# Designing a minibinder against a LytTR domain

The target is a LytTR family DNA-binding domain-containing protein from Agathobaculum sp., possibly represented here by a single domain.

Target sequence: MHIKILLEPLEGEVEVVIRGRMDDPLVQKLLGACRQVEQARRLFLYRDGRAFLCDYTEVDWFEARGGGVTAHMKGEELEAKCRLHELAEAAASRGFVQISKGLLVNVSQIRSVSAAFSGNYLAELKDGKTTLVISRKYVKSFRSYVMEVL

The binder is a 94-residue miniprotein with three helices.

Starting design: MSEIEKLINQAFKVKKDFDKEYSDYAKRGDNDNREEIEDIKDLFDEDFDMFKEIKDEVKELAKKGKLDKKEARKFLRIYVKDFRQARKDFQKLA

This is the structural model for those sequences.
């Protein structure tokens, strides 16, 4: 298997080119891996005993509460059945960054960031009603993430 | 908006988050697992640190004459009482 890495400083989406026979086991394994990456753009969220297949782009932020995690979407709240740190790992490639022990935010949904008390920051969301505190201990990692994603 | 009004809004935001965490803690009962209890403790501790930071900033603003000392004392009395009571209750269960 030959691997070439072509780095494009501009241009949109990541491209994967697989050259080989469709019946090659290695080609099938690579296709499976690509499908898993595409499926990682979505997650199951729950409410009233029902499961919803949601895209990460539909979630504005996650909030840890009393042993559970709430997904805040446009005008509704759903439950994520996993720990916040597991979500932070899974969602890091989908534009989410942890801004406190209990908050994981979709960077694309931040309207503005401003200085707050004692080295903490405030993130105002695009929904026009939500303001989240970026904890002082997370400010450095937040800035690093935003610089890398943008 | 004044510097004081901005700080008061931030204080109420932190207080609201803390109250949610306390409510969740109070509802968990005796059958919660230890991992969930530790997660709630971590959330409490983070918000308690922010409460202390806000408390210190209000005192500094009052000392510098940027906040009326009488109003600062009144705000801190209410704000501190609720946080300390919740922290105390949490420590009894830990």
């Amino acid at each position: 298997m030959h691997i070439k890495i072509l780095l494009e400083p501009l241009e949109g989406e990541v491209e994967v080119v697989i050259r080989g026979r469709m019946d090659d086991p290695l080609v099938q394994k690579l296709l499976g891996a690509c499908r898993q990456v595409e499926q990682a753009r979505r997650l199951f969220l729950y409410r009233d005993g029902r499961a919803f297949l949601c895209d990460y782009t539909e979630v504005d932020w996650f909030e840890a509460r009393g042993g559970g995690v709430t997904a805040h979407m446009k005008g509704e709240e759903l439950e994520a059945k996993c720990r916040l740190h597991e979500l932070a790992e899974a969602a890091a490639s989908r534009g989410f960054v942890q801004i406190s022990k209990g908050l994981l935010v979709n960077v694309s949904q931040i309207r503005s960031v401003s200085a707050a008390f004692s080295g903490n920051y405030l993130a105002e969301l695009k929904d026009g009603k939500t303001t989240l505190v970026i904890s002082r201990k997370y400010v450095k990692s937040f800035r690093s993430y935003v610089m890398e994603v943008l | 908006m004044s510097e004081i009004e901005k700080l008061i809004n931030q204080a109420f935001k932190v207080k609201k988050d803390f109250d949610k965490e306390y409510s969740d803690y109070a509802k968990r009962g005796d059958n919660d697992n230890r991992e969930e209890i530790e997660d709630i403790k971590d959330l409490f501790d983070e918000d308690f640190d922010m409460f202390k930071e806000i408390k210190d900033e209000v005192k500094e603003l009052a000392k510098k004459g940027k906040l009326d000392k009488k109003e600062a004392r009144k705000f801190l009395r209410i704000y501190v009482k609720d946080f300390r009571q919740a922290r105390k209750d949490f420590q009894k269960l830990a």

The site spans several target strands and loops. It includes Glu63 to Gly67, Arg83, Lys101, a stretch around Phe117, and Ser135 to Tyr138. The starting design meets it with helices 1 and 2. All structures and binding effects here are computed, not measured, and may be mistaken.

Each variant is built on the running best, initially the starting design, and compared with it. Below, residues belong to the binder unless marked as the target's.

## Glu57→Asp and Lys92→Ala

Can the variant with Glu57→Asp and Lys92→Ala out-bind the running best? No, it is predicted to fall short. Glu57, in helix 2, lies against target Phe117 and hydrogen-bonds to the side chain and backbone of target Ser118. Lys92, in helix 3, has no lasting contact. Aspartate's shorter reach may be the problem, but the variant cannot be placed reliably and neither change is tested alone.

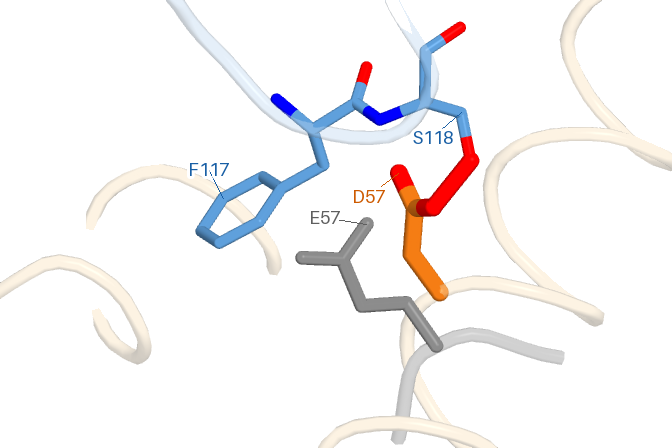
Glu57→Asp beside target Phe117 and Ser118, with the old side chain gray, the new one orange and target residues blue. These views use one predicted model apiece and draw its polar contacts as dashes; the text counts only contacts that most of the models share.

## Val58→Ile, Tyr79→His and Gln85→Thr

Are Val58→Ile, Tyr79→His and Gln85→Thr together harmful or helpful? Harmful, according to the prediction. None of these positions, the first in helix 2 and the others in helix 3, touches the target consistently. The variant's binding mode is uncertain, and the contacts do not explain the loss.

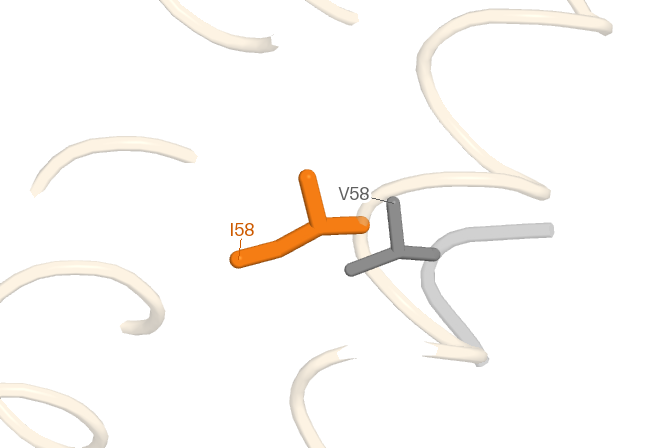
Val58→Ile, with no target residue near enough to draw.

## Tyr79→His

What does Tyr79→His alone do to affinity for the target? It lowers the predicted affinity. The change is enough to leave the binder's placement in doubt, although Tyr79 has no regular target partner. Perhaps the smaller, more polar histidine supports the helical bundle less well.

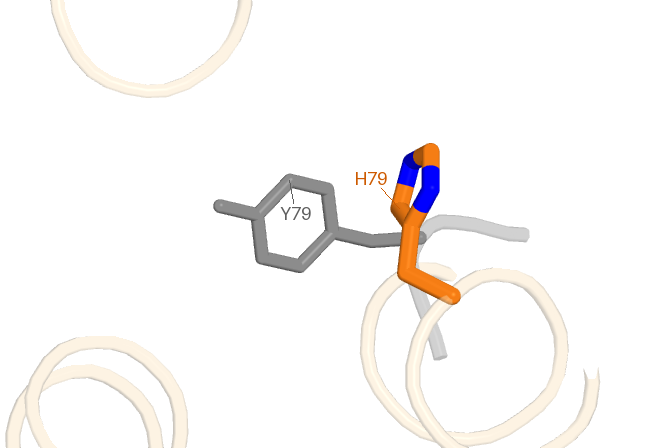
Tyr79→His, with no target residue close enough to show.

## Glu35→Tyr and Glu57→Tyr

Is the variant with Glu35→Tyr and Glu57→Tyr a stronger binder than the running best? No, it is modelled as weaker. Glu35, in helix 2, forms a salt bridge with target Arg83, while Glu57 hydrogen-bonds to target Ser118. Bulky, uncharged rings may fit these polar partners poorly, but no dependable complex emerges to show which change matters.

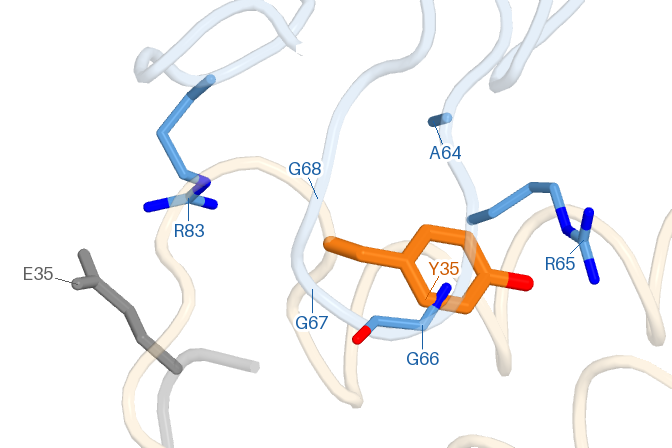
Glu35→Tyr near target Arg65, Gly66, Gly67 and Arg83, with the variant laid onto the earlier design's pose.

## Lys20→His, Glu35→Gln and Leu43→Gln

Do Lys20→His, Glu35→Gln and Leu43→Gln make this binder stickier to the target? No, it is expected to be less sticky. Lys20, in helix 1, pairs with target Glu63, and Glu35 with target Arg83. Leu43, in helix 2, rests against target Ala64 and Lys101. The variant trades these charges and a hydrophobic side chain for largely neutral polar groups. Its placement is unresolved, and the effects cannot be separated.

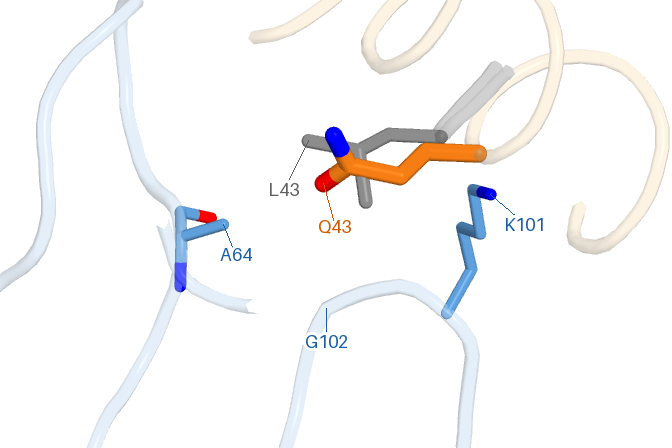
Leu43→Gln beside target Ala64, Lys101 and Gly102.

## Asp24→Glu, Glu35→Trp and Glu57→Ile

Should the combination of Asp24→Glu, Glu35→Trp and Glu57→Ile be avoided? Yes, predicted binding drops. Asp24, in helix 1, forms a salt bridge with target Arg65 and a hydrogen bond to the backbone of target Gly66. Glutamate keeps the charge but moves it outward, while tryptophan and isoleucine replace the acids facing target Arg83 and Ser118. Any of these could contribute, and the new contacts are uncertain.

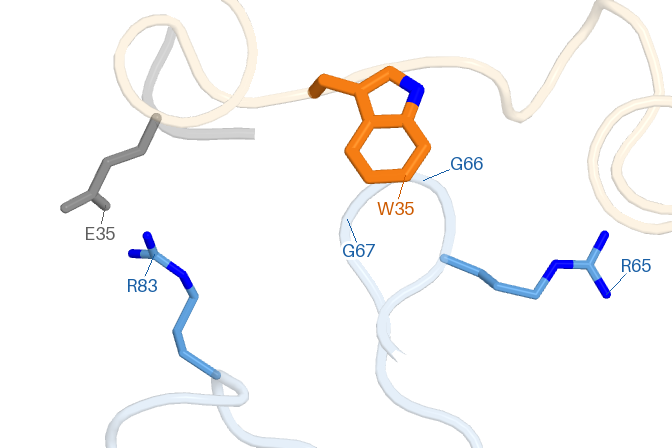
Glu35→Trp near target Arg65, Gly66, Gly67 and Arg83, with the variant overlaid on the earlier pose.

## Asp24→Lys and Glu46→Trp

Can the variant with Asp24→Lys and Glu46→Trp out-bind the running best? No, it falls short in the prediction. Lysine puts a positive charge where Asp24 pairs with target Arg65. Tryptophan replaces a helix 2 glutamate that touches target Ser100 and hydrogen-bonds to the backbone of target Lys101. Repulsion and crowding are both plausible, though no trustworthy arrangement confirms either.

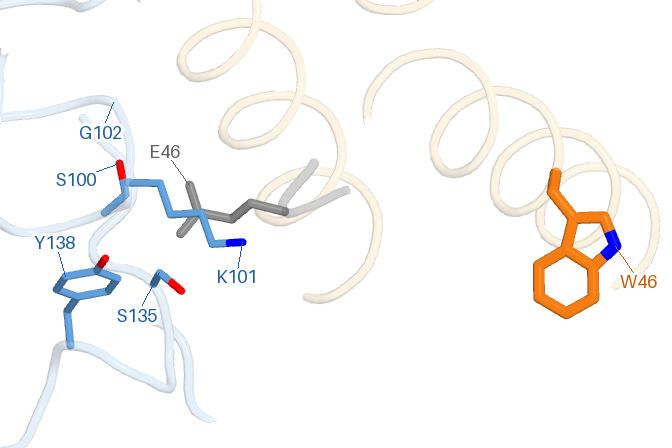
Glu46→Trp among target Ser100, Lys101, Gly102, Ser135 and Tyr138, with the variant laid onto the earlier pose.

## Glu35→Val

Is Glu35→Val harmful or helpful? Harmful, the modelling suggests. Glu35 lies against target Arg83 and pairs with its charge, whereas the valine variant has no well-defined placement. The lost salt bridge need not be the cause: a hydrophobic, branched residue with little liking for helices may simply suit this polar spot poorly.

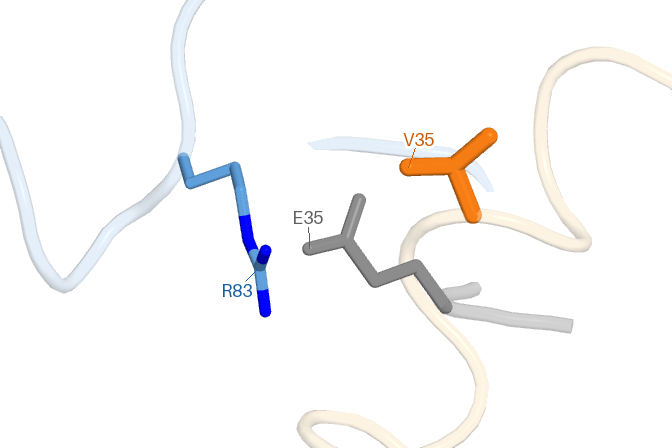
Glu35→Val beside target Arg83.

## Glu53→Gln

What does Glu53→Gln do to affinity for the target? It leaves the computed affinity about unchanged, so the running best stays. This helix 2 position keeps its contact with target Phe117 and its hydrogen bond to target Asn120, while its salt bridge with target Arg136 becomes simple packing. Elsewhere, Leu7 reaches target Phe117, but Gln10 and Lys13 lose hydrogen bonds to the target backbone. The charge at 53 appears dispensable.

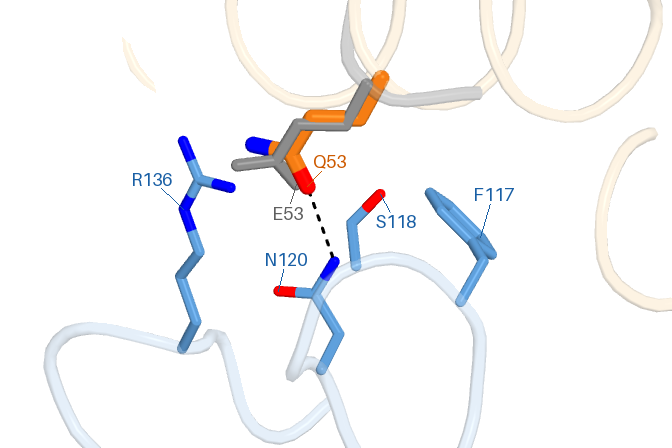
Glu53→Gln with target Phe117, Ser118, Asn120 and Arg136.

## Glu35→Trp

Is the variant with only Glu35→Trp a stronger binder than the running best? No, it is predicted to be weaker. A large ring replaces the acid paired with target Arg83, and the complex becomes uncertain. Together with the valine result, this suggests that hydrophobic side chains fit badly here, whether small or large.

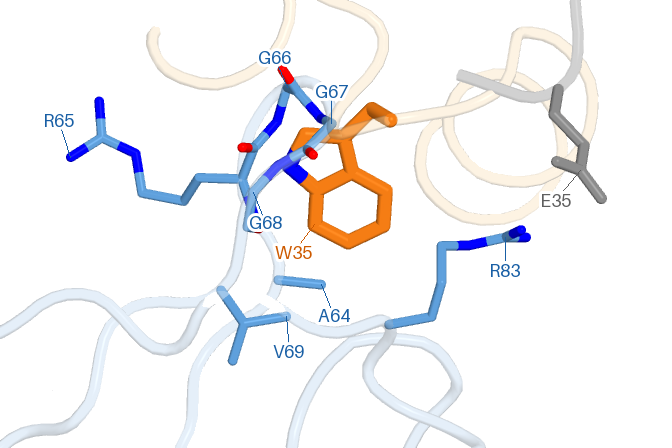
Glu35→Trp near target Ala64 to Val69 and Arg83, with the variant superposed on the earlier pose.

## Lys20→Arg and Ile54→Ala

Do Lys20→Arg and Ile54→Ala make this binder stickier to the target? Yes, far stickier by prediction, and the variant becomes the running best. The binder shifts on the target. Arg20 does not keep the salt bridge that Lys20 makes with target Glu63. In helix 2, Ile54 leans on target Phe117, whereas Ala54 hydrogen-bonds through its backbone to target Ser118.

Val58 and Leu61 now reach target Phe117 as Gln10 leaves it, and Glu46 gains a salt bridge with target Lys101. The smaller alanine may let the target's ring settle among hydrophobic side chains, though neither change is isolated.

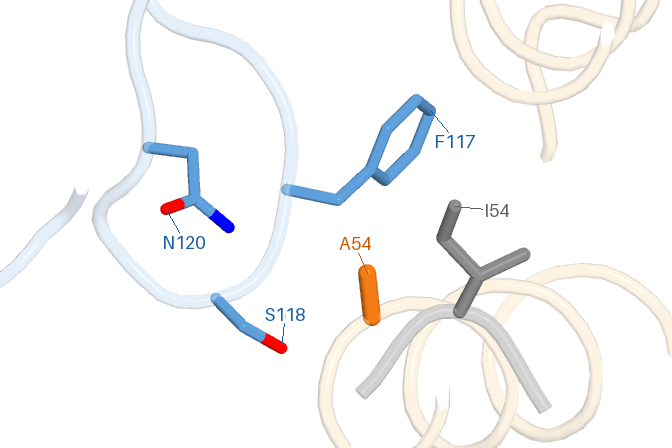
Ile54→Ala beside target Phe117, Ser118 and Asn120.

## Asp42→Phe, Glu57→Asp and Phe75→Leu

Should the combination of Asp42→Phe, Glu57→Asp and Phe75→Leu be avoided? Yes, modelled binding drops steeply. In the shifted arrangement, Phe75 of helix 3 nestles against target Ala116, Phe117, Asn120, Leu122 and Val133, a space that leucine may underfill. Glu57 still meets target Phe117 and Ser118, while Asp42, in helix 2, only grazes target Lys101. The variant has no reliable placement, and no single change can be blamed.

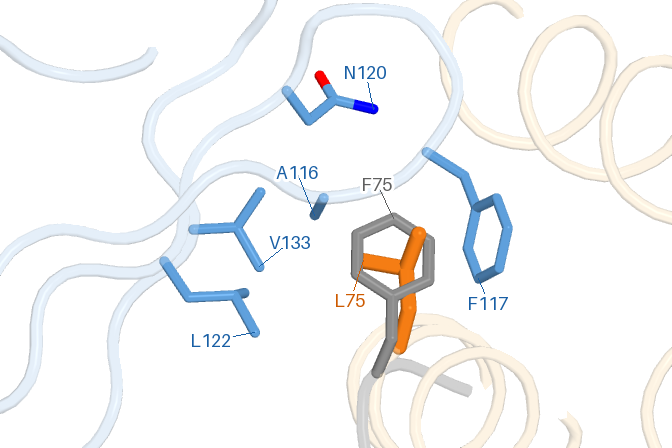
Phe75→Leu against target Ala116, Phe117, Asn120, Leu122 and Val133.

## Asp42→Tyr, Glu71→Phe and Lys74→Leu

Can the variant with Asp42→Tyr, Glu71→Phe and Lys74→Leu out-bind the running best? No, it is expected to fall far short. In helix 3, Glu71 touches target Phe117, and Lys74 lies against target Thr131 while pairing with target Glu124. Leucine cannot make that salt bridge, and the new rings at 42 and 71 may crowd the interface. With the complex unresolved, these remain guesses.

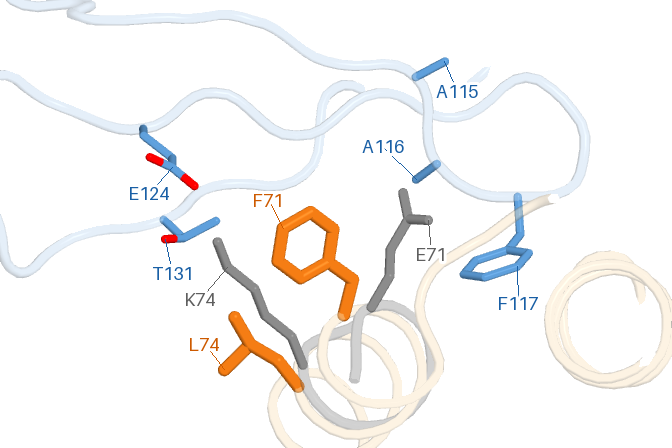
Lys74→Leu and Glu71→Phe near target Phe117, Glu124 and Thr131, with the variant laid onto the earlier pose.

## Glu53→Pro

Is Glu53→Pro harmful or helpful? Very helpful, according to the prediction, and it is carried forward. Glu53 has a backbone hydrogen bond to target Ser118 and a salt bridge with target Arg136, whereas proline merely brushes target Ser118. Glu46 also loses its salt bridge, but Ala54 gains contact with target Phe117, and Tyr79 with target Val133.

Proline often bends a helix, which might seat these hydrophobic contacts better. As with glutamine, the charge seems unnecessary.

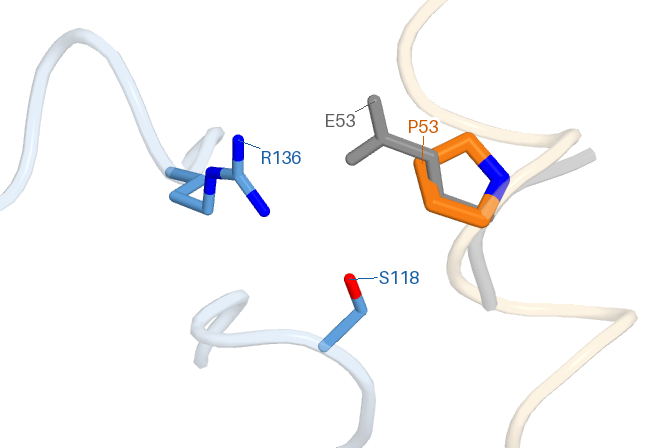
Glu53→Pro near target Ser118 and Arg136.

## Glu46→Tyr, Met50→Asp and Glu71→Leu

What do Glu46→Tyr, Met50→Asp and Glu71→Leu do to affinity for the target? They raise the predicted affinity, giving a new running best. Tyr46 stays against target Lys101, exchanges a salt bridge with target Lys137 for packing, and reaches target Tyr138. In helix 2, Met50 only rests against target Lys137, but Asp50 forms salt bridges with target Arg136 and Lys137 and hydrogen-bonds to target Ser135.

Leu71 sits against target Phe117, which Glu71 by now hardly touches. Asp49 also engages target Arg136, and Leu43 reaches target Gly102. Acids facing a basic loop and leucine facing an aromatic ring both make chemical sense, but the credit belongs to the set.

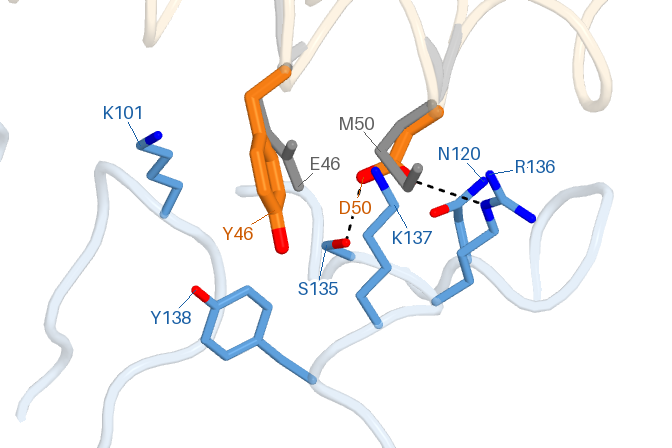
Met50→Asp and Glu46→Tyr with target Lys101 and Ser135 to Tyr138.

## Glu36→Gly

Is the Glu36→Gly variant a stronger binder than the running best? No, it is computed to be much weaker. Glu36, in helix 2, lies against target Gly67, which glycine scarcely reaches. Glu57 gains a hydrogen bond to target Ser118, but Leu43 loses target Gly102 and Asp49 loses its salt bridges with target Arg136 and Lys137. Such distant losses suggest that flexible glycine loosens the helix.

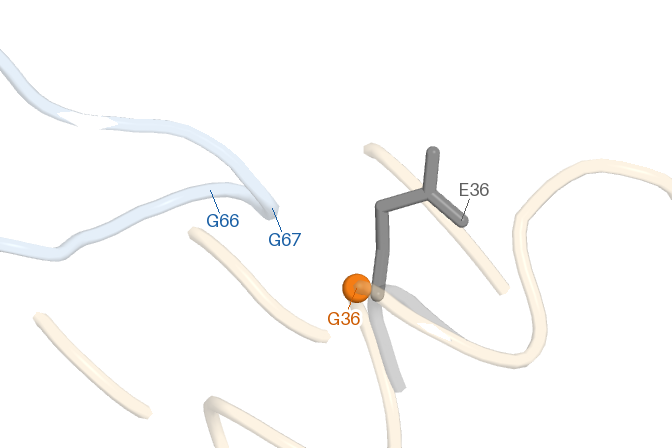
Glu36→Gly beside target Gly66 and Gly67.

## Glu35→Lys

Does Glu35→Lys make this binder stickier to the target? No, it is predicted to be about equally sticky, and the change is not kept. The salt bridge with target Arg83 gives way to a glancing contact, so that pairing seems inessential here. Lysine is polar and helix-friendly, which may explain why it is tolerated, although valine and tryptophan were tested on the starting design, with its different interface.

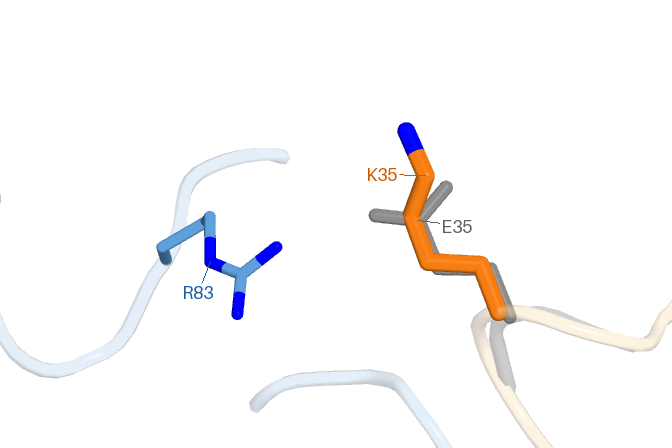
Glu35→Lys beside target Arg83.

## Ile40→Phe, Asp42→Lys and Glu57→Leu

Should the combination of Ile40→Phe, Asp42→Lys and Glu57→Leu be avoided? Yes, expected binding drops sharply. Ile40, in helix 2, fits against target Gly66, where a ring may be too large. Lys42 brings a like charge near target Lys101, and leucine lacks the glutamate's ability to hydrogen-bond to the backbone of target Ser118. The variant cannot be placed with confidence, so the cause stays open.

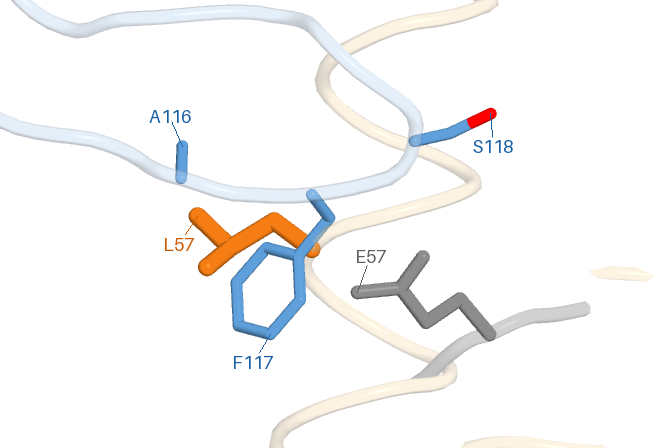
Glu57→Leu near target Ala116, Phe117 and Ser118, with the variant overlaid on the earlier pose.

## What this target wants from a binder

The best design overall carries Lys20→Arg, Glu46→Tyr, Met50→Asp, Glu53→Pro, Ile54→Ala and Glu71→Leu. It is predicted to bind far better than the start, through a confidently modelled interface on helices 2 and 3.

Final design: MSEIEKLINQAFKVKKDFDREYSDYAKRGDNDNREEIEDIKDLFDYDFDDFKPAKDEVKELAKKGKLDKKLARKFLRIYVKDFRQARKDFQKLA

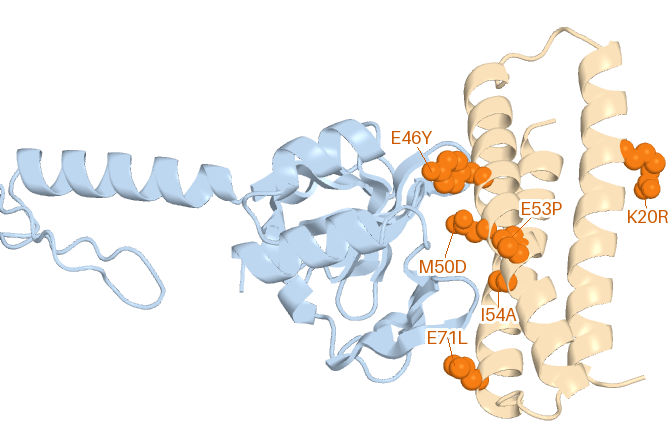
The final complex, with the target pale blue, the binder pale orange and side chains that differ from the start as orange spheres.

The predictions favor a hydrophobic cradle for target Phe117, made of a small Ala54 with Val58, Leu61, Leu67, Leu71, Ala72 and Phe75, and with proline at 53 alongside. Phe75, Ile78 and Tyr79 extend this surface over target Val133.

Around that core, they favor the acids Asp49 and Asp50 facing target Arg136 and Lys137, aromatic Tyr46 against target Lys101 and Tyr138, and aliphatic Ile40 and Leu43 against target Gly66 and Ala64. Lys74 pairs with target Glu124. Asp39 and Glu35 pair with target Arg83, though position 35 tolerates lysine.

The single changes that the predictions disfavor are glycine at 36 and, in the starting design, valine or tryptophan at 35 and histidine at 79. Every variant replacing Glu57 or Asp42 also fares worse, but always with other changes present, so keeping those two is a precaution.